A binder for this site on a bacterial 8-oxo-dGTP diphosphatase had to cover oily side chains from strands and helices while accommodating the charged and polar groups around them. Nonpolar surfaces gain from a close fit that excludes water, but polar groups shed water at a cost unless they find a partner.

The target sequence: MVPVLAAIILNHDGSVLLAQRRPDKTNPLKWEFPGGKLKVKESPEYCLTREIEEELGLKIAVRQLFSAVNYSYPHENILLLAYFAELMTGSLRLSDHKEIRWVPIEKLVNYELSPADIPIVEKLVENFKGSYPSLFSL

The starting minibinder, 85 residues long: NELKELKKLLKEIIKLEKEVSKELDLDPNSDELMFAKIFALVAQRLLRKKIKEGGKGSKKHIKAGKEAVKELKEIIKEARKRRKQ

Modelled complex:
């Protein structure tokens, strides 16, 4: 089982970052929370900070673990660990993804997500909708 | 008028978001405070949109903004209370 980390990166307007996988990758053109595989002796915070800067040119402050998804692909099982993070600074540069979008939480369900990211989005939407229904319905 | 009320709510919610962020820094594992921060930021975005549009048709937004102010104040109060215990 391979630990893979993902960052739910919160922008200043309350939207979160989705990144589209390149067409030459597994789950081609699917949308995901960005991140990467945890390396030996890395903390999750350092791993996500490093991966997000390398992949996107963004500096983030990593917050708490939000969701863990045990997902089975035909060739490997992953433990996807999704952390909240806050956008600090940076100029967006794409190196590993086709596209990124800042997406309001209520719109996340409109994207074709990588399978392991689906439960994370469901939990985000359910928590936000259940906690703040007046605002969600606007 | 609606535009004046929207601007008043936006100013209040900006202040409350800063207070939520402060509490979140002191209790960084709180999902409640993280969602409160998200809620405050979304409220600001929606109010800014209506202000940019001149405030027309914003009765539901004003109502939601007043509810947001009330909820954020309560969350901050409870977070401070928990910290003192």
């Amino acid at each position: 089982m391979v630990p893979v980390l993902a960052a739910i990166i919160l922008n200043h307007d309350g939207s979160v970052l989705l990144a589209q996988r390149r067409p030459d990758k597994t789950n081609p053109l699917k949308w995901e929370f960005p991140g990467g595989k945890l390396k030996v002796k890395e903390s999750p915070e350092y791993c996500l900070t490093r991966e997000i800067e390398e992949e996107l040119g963004l500096k983030i402050a990593v917050r708490q673990l939000f969701s863990a998804v045990n997902y089975s692909y035909p060739h490997e099982n992953i433990l996807l660990l999704a952390y909240f993070a806050e956008l600090m600074t940076g100029s967006l540069r794409l190196s590993d993804h086709k596209e990124i979008r800042w997406v309001p939480i209520e719109k996340l369900v409109n994207y074709e997500l990588s399978p392991a990211d689906i439960p994370i989005v469901e939990k985000l939407v359910e928590n936000f909708k259940g906690s703040y229904p007046s605002l969600f319905s606007l | 008028n609606e535009l004046k009320e929207l601007k008043k709510l936006l100013k209040e919610i900006i202040k409350l978001e800063k207070e939520v962020s402060k509490e979140l820094d002191l209790d960084p594992n709180s999902d409640e405070l993280m969602f409160a921060k998200i809620f405050a930021l979304v409220a600001q975005r929606l109010l800014r949109k209506k202000i940019k549009e001149g405030g027309k048709g914003s009765k539901k937004h004003i109502k939601a903004g007043k509810e947001a102010v009330k909820e954020l104040k309560e969350i901050i109060k409870e977070a401070r209370k928990r910290r003192k215990q």

The binder met the target mainly through its second helix. Each design below was compared with the template, meaning the best design up to that point. All structures and effects on binding were computed rather than measured, and may be mistaken.

## Design 1: positions 34, 35 and 45

With M34L, F35L and R45K engineered into the binder, the target was predicted to find it a far looser partner. On the second helix, binder F35 had nestled among target F66, F84, L124, N127 and F128, whereas leucine reached only N127, suggesting an underfilled pocket. Binder L34 traded target R63 for Q64, and K45 formed a salt bridge with target D13 instead of E106.

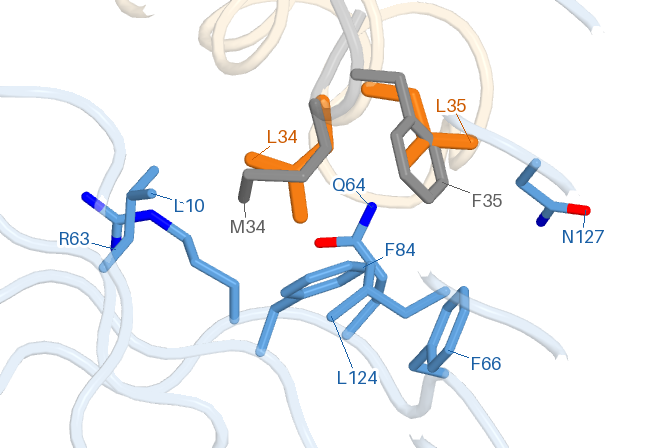
F35L and M34L near target F66, F84 and L124, with old side chains gray, new ones orange and target residues blue. Each close-up shows one of several predicted models, with close polar atoms joined by dashes; the text follows the consensus of the predictions, so the two can differ.

## Design 2: positions 25, 35 and 46

The D25E, F35M, L46F variant showed greatly reduced predicted binding. Methionine at 35 kept target N127 and F128 but lost F66, F84 and L124, probably a poor substitute for a flat ring. The longer acid at 25, on the first helix, lost the salt bridge to target R63, while binder F46 added target L135.

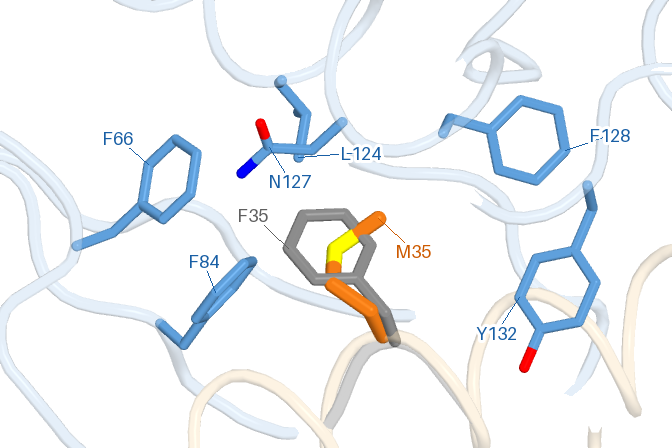
F35M near target F66, F84, L124 and F128.

## Design 3: positions 35, 39 and 45

The F35Y, F39H and R45M changes badly hurt modelled binding. Binder Y35 hydrogen-bonded to target N127 but left F66, L124 and F128. Histidine at 39 still lay against target Y132 and L135, and uncharged M45 gave up the arginine's polar bonds. Either loss could have contributed.

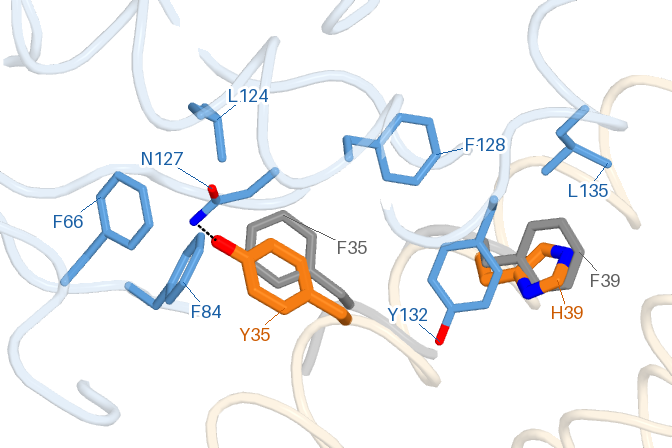
F35Y and F39H near target N127, F128, Y132 and L135.

## Design 4: positions 32, 43 and 45

Given E32L, A43W and R45K, the binder was predicted to be a tighter partner. The large ring of binder W43 extended the alanine's contact with target L135 to L138, plausibly burying more nonpolar surface. Binder K45 again paired with target D13 instead of E106, and position 32 only grazed target Y132 before and after. No replacement could be credited alone, and all three entered the template.

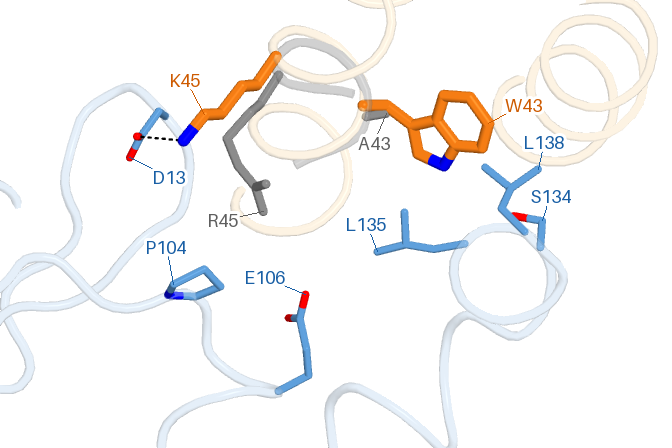
R45K and A43W near target D13, E106, L135 and L138.

## Design 5: positions 39, 43 and 46

The F39G, W43A, L46H variant showed improved computed binding. Binder F39 had rested on target Y132 and L135, which glycine merely brushed. Alanine at 43 gave up target L138, while H46 engaged it. Binder V42 gained target F128, and A64, on the third helix, gained S134 and L135, so removing bulk may have let the helices settle closer. This became the template, retaining L32 and K45.

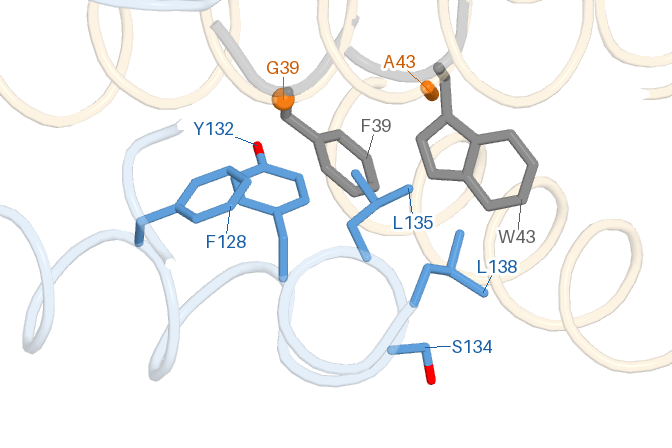
F39G and W43A near target Y132, L135 and L138.

## Design 6: positions 31, 36 and 67

The D31Y, A36W and E67T changes severely hurt predicted binding. Binder Y31 exchanged a hydrogen bond to target Q64 for bonds to the backbone of L65 and F66, W36 leaned on target Y132, and T67 lost the hydrogen bond to target S134. Binder V42 and A43 both left target L135, hinting that the added rings shifted the helix.

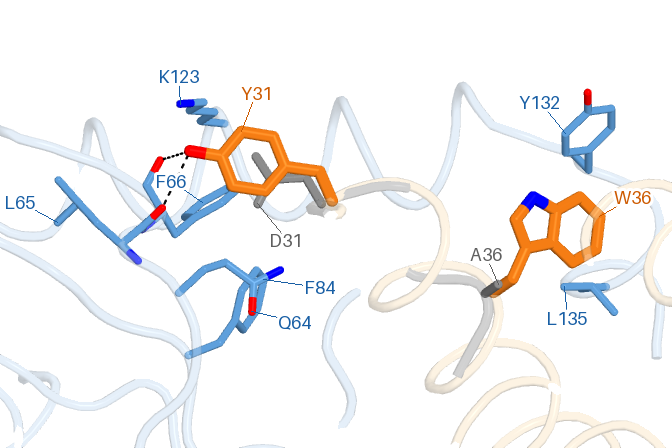
D31Y and A36W near target Q64, F66 and Y132.

## Design 7: positions 35, 36 and 37

With F35I, A36L and K37V installed, the binder was expected to be a far looser partner. It could not be placed reliably, so its new contacts were unknown. The replacements removed the ring at 35 and the charge that had paired binder K37 with target E86, and introduced beta-branched residues, which suit helices poorly.

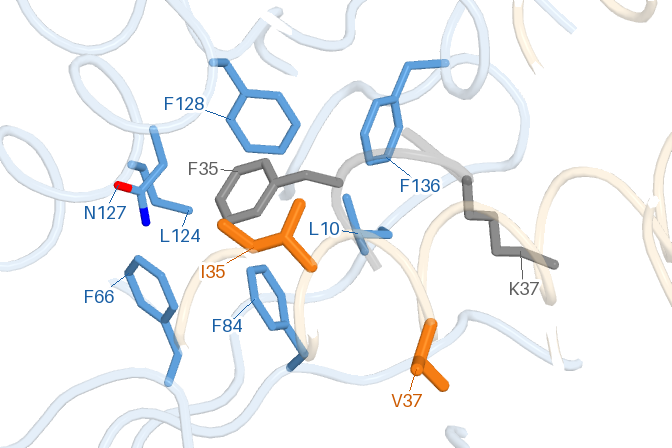
F35I and K37V with target L10, F66, F84 and F128.

## Design 8: positions 34, 35 and 64

The M34S, F35V, A64M variant showed sharply reduced modelled binding. Binder V35 touched only target N127 and Y132, apparently too short for the pocket. S34 lost target R63 and hydrogen-bonded to Q64, while binder D31 lost its own bond there. Binder M64 kept the alanine's neighbors.

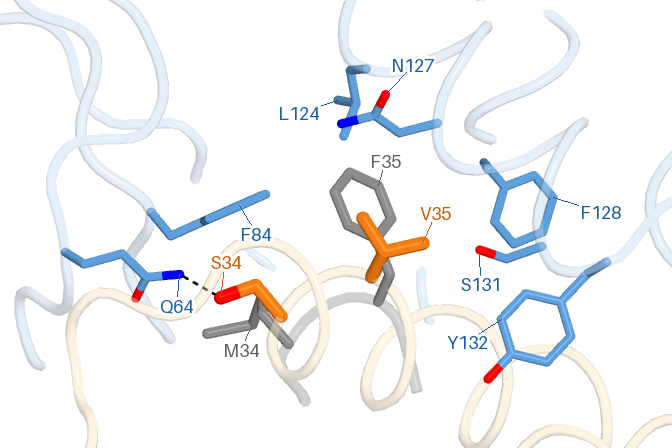
F35V and M34S near target Q64, F84, N127 and Y132.

## Design 9: positions 36, 39 and 68

The A36V, G39I and A68I changes greatly hurt computed binding. Binder I39 pressed against target F128, Y132 and L135, where glycine had scarcely touched, and I68 met L135. Yet binder A43 lost target L135 and A64 lost S134. The larger side chains may have propped the surfaces apart.

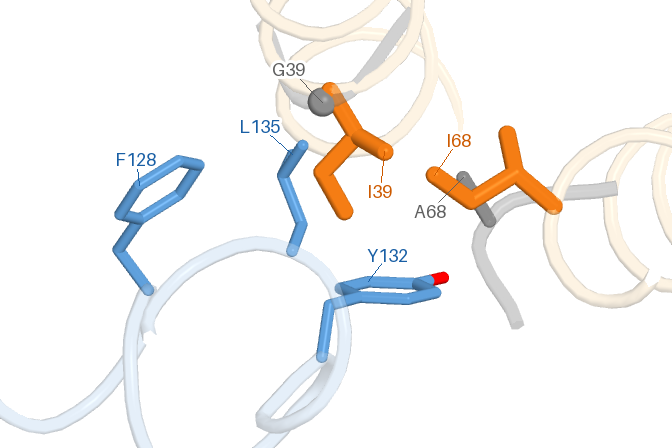
G39I and A68I near target F128, Y132 and L135.

## Design 10: positions 35, 37 and 43

Carrying F35N, K37R and A43L, the binder was predicted to be a looser partner. Binder N35 abandoned the pocket for hydrogen bonds to target S131 and Y132. R37 kept the salt bridge to target E86 but lost L10, and L43 stayed on target L135. The contacts did not clearly explain why this design suffered less than others lacking F35.

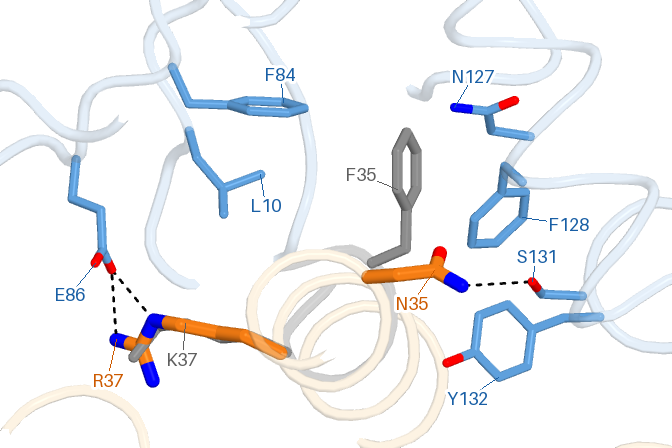
F35N and K37R near target E86, S131 and Y132.

## Design 11: positions 34, 68 and 71

The M34F, A68V, E71A variant showed much weaker predicted binding. Binder F34 kept target F84 but traded R63 for L10 and E86, while V68 and A71 met target L135, with position 71 leaving Y132. Binder I38 and V42 both lost target F128, suggesting disturbed packing at the center of the interface.

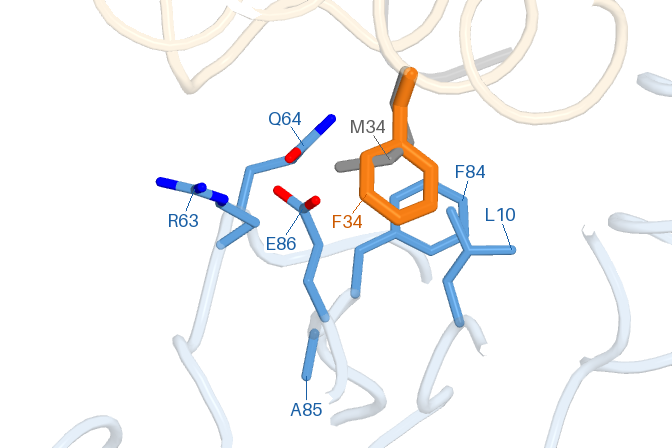
M34F near target L10, R63, F84 and E86.

## Design 12: positions 41, 60 and 67

The L41F, K60E and E67R changes hurt modelled binding. Binder L41 had fitted against target L10, H12 and G14, and the broader phenylalanine swapped G14 for D13, perhaps suiting this loop less well. Binder R67 lost the hydrogen bond to target S134, while position 60 remained marginal.

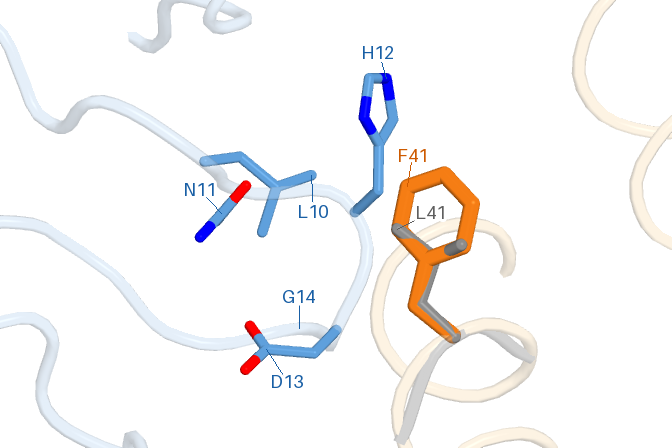
L41F near target L10, H12, D13 and G14.

## Design 13: positions 26, 39 and 46

With L26K, G39F and H46L built in, the target was expected to find the binder a far looser partner. Position 26 made no lasting contact either way. The restored F39 lay on target Y132 and L135, and L46 on L135 and L138, but binder A64 lost L135. This fitted the idea that bulk at 39 held the third helix away, although the other replacements could have mattered.

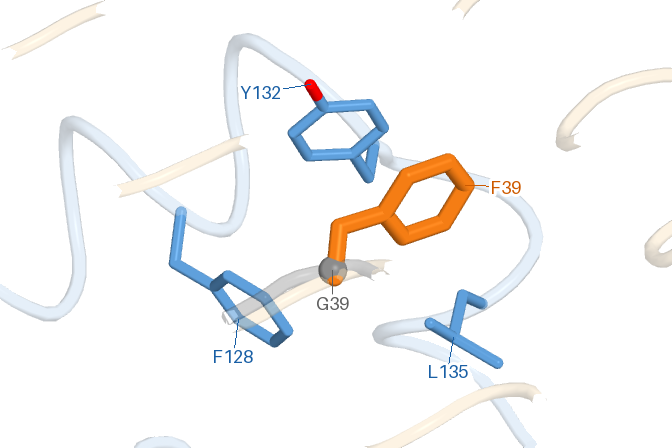
G39F near target F128, Y132 and L135.

## Design 14: positions 28, 41 and 67

The P28F, L41I, E67M variant showed reduced computed binding. Binder I41 lost target L10 and H12 and sat against D13 and G14, suggesting that leucine's shape mattered as well as its oiliness. M67 could not keep the hydrogen bond to target S134, and F28, in a binder loop, found no stable partner.

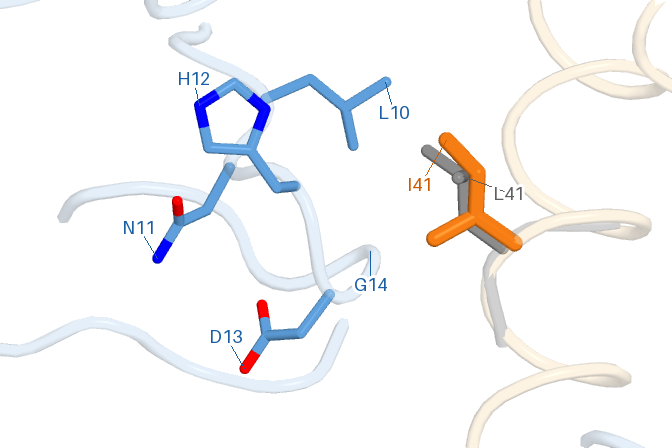
L41I near target L10, H12, D13 and G14.

## Design 15: positions 28, 35 and 67

The P28Y, F35Y and E67H changes badly hurt predicted binding. Binder Y35 kept much of the pocket this time and hydrogen-bonded to target N127, but again lost F66, perhaps because its hydroxyl repositioned the ring. Binder Y28 reached target R63, and H67 lost the bond to target S134. These shifts did not fully explain so large a decline.

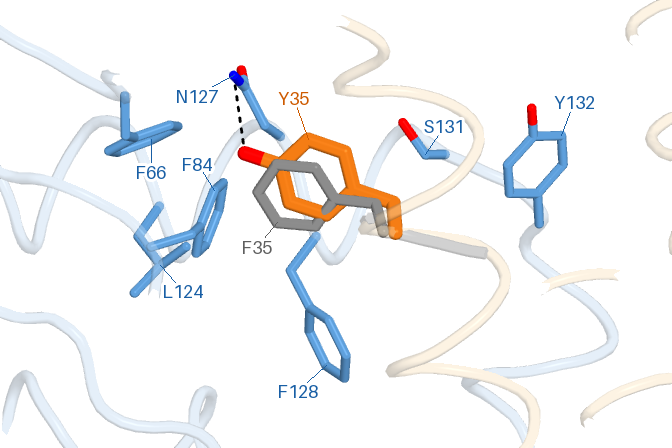
F35Y near target F66, F84, N127 and F128.

## Design 16: positions 38, 41 and 72

Given I38D, L41I and L72I, the binder was predicted to be a far looser partner. No trustworthy arrangement of the complex emerged. Binder I38 had sat among target L10, I105 and F128, where burying an acid would probably be costly. Position 41 also lost its leucine, while L72 had only skimmed target Y132.

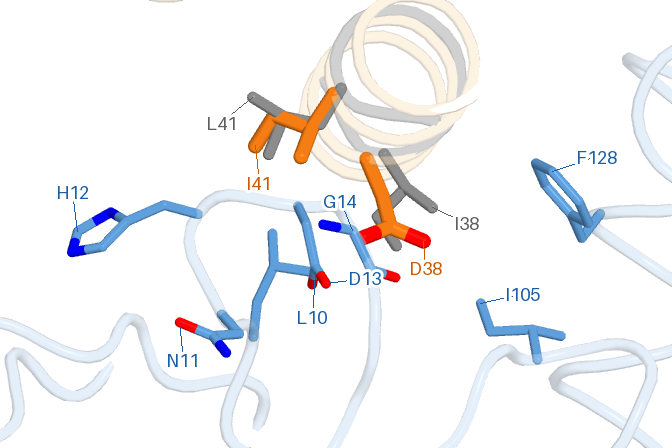
I38D and L41I, laid onto the template's pose, with target L10, I105 and F128.

## Design 17: positions 34, 37 and 46

The M34F, K37Y, H46L variant showed reduced modelled binding. Binder F34 added target L10 and E86, but Y37 lost the salt bridge to E86, possibly leaving that acid unpaired beside a ring. L46 still touched target L138, which binder H61 and A64 lost.

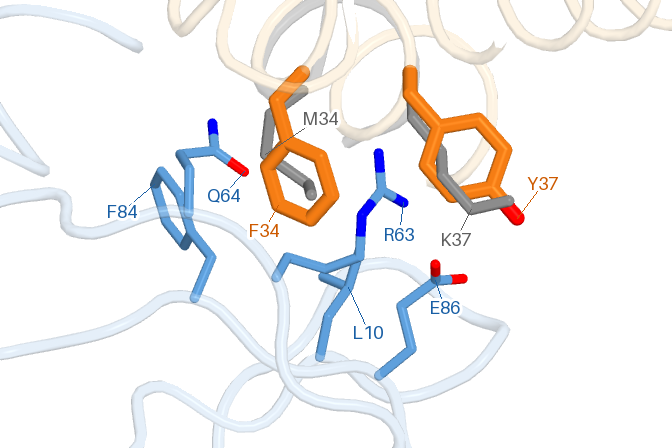
M34F and K37Y near target L10, F84 and E86.

## What the predictions favored

The best binder was design 5, which differed from the start by E32L, F39G, R45K and L46H. It was predicted to bind far better, with a confidently modelled interface.

Its sequence: NELKELKKLLKEIIKLEKEVSKELDLDPNSDLLMFAKIGALVAQKHLRKKIKEGGKGSKKHIKAGKEAVKELKEIIKEARKRRKQ

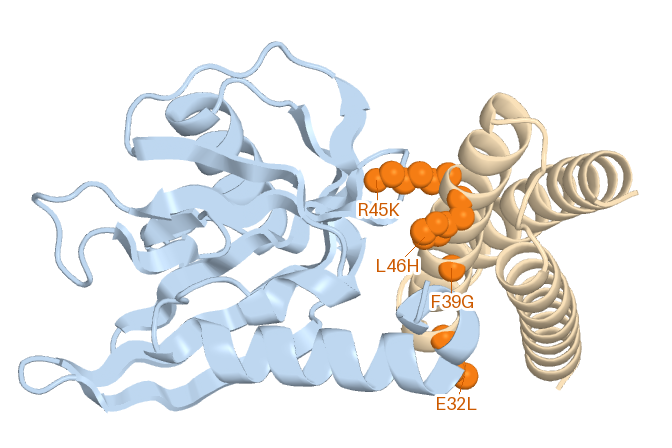
The final complex, with the target pale blue, the binder pale orange and side chains that differ from the start as orange spheres.

Because replacements always came in groups, the preferences for individual positions remained inferences. The predictions favored a nonpolar core on the binder's second helix: phenylalanine at 35 among target F66, F84, L124 and F128, isoleucine at 38 against target L10 and I105, and leucine at 41 beside target H12 and G14. Binder M34 and V42 extended that core.

Facing target Y132 and L135, they favored small binder residues, notably glycine at 39, with alanines at 36 and 68. Around the rim, the best design paired binder D25 with target R63, D31 with Q64, K37 with E86, K45 with D13 and E67 with S134, and set binder H46 against target L138.

The predictions argued against replacing binder F35, even with tyrosine, putting charge at 38, restoring bulk at 39, or giving up the rim's polar pairs. Extra contacts from a larger side chain were often accompanied by losses elsewhere, so the fit of the whole interface was the better guide.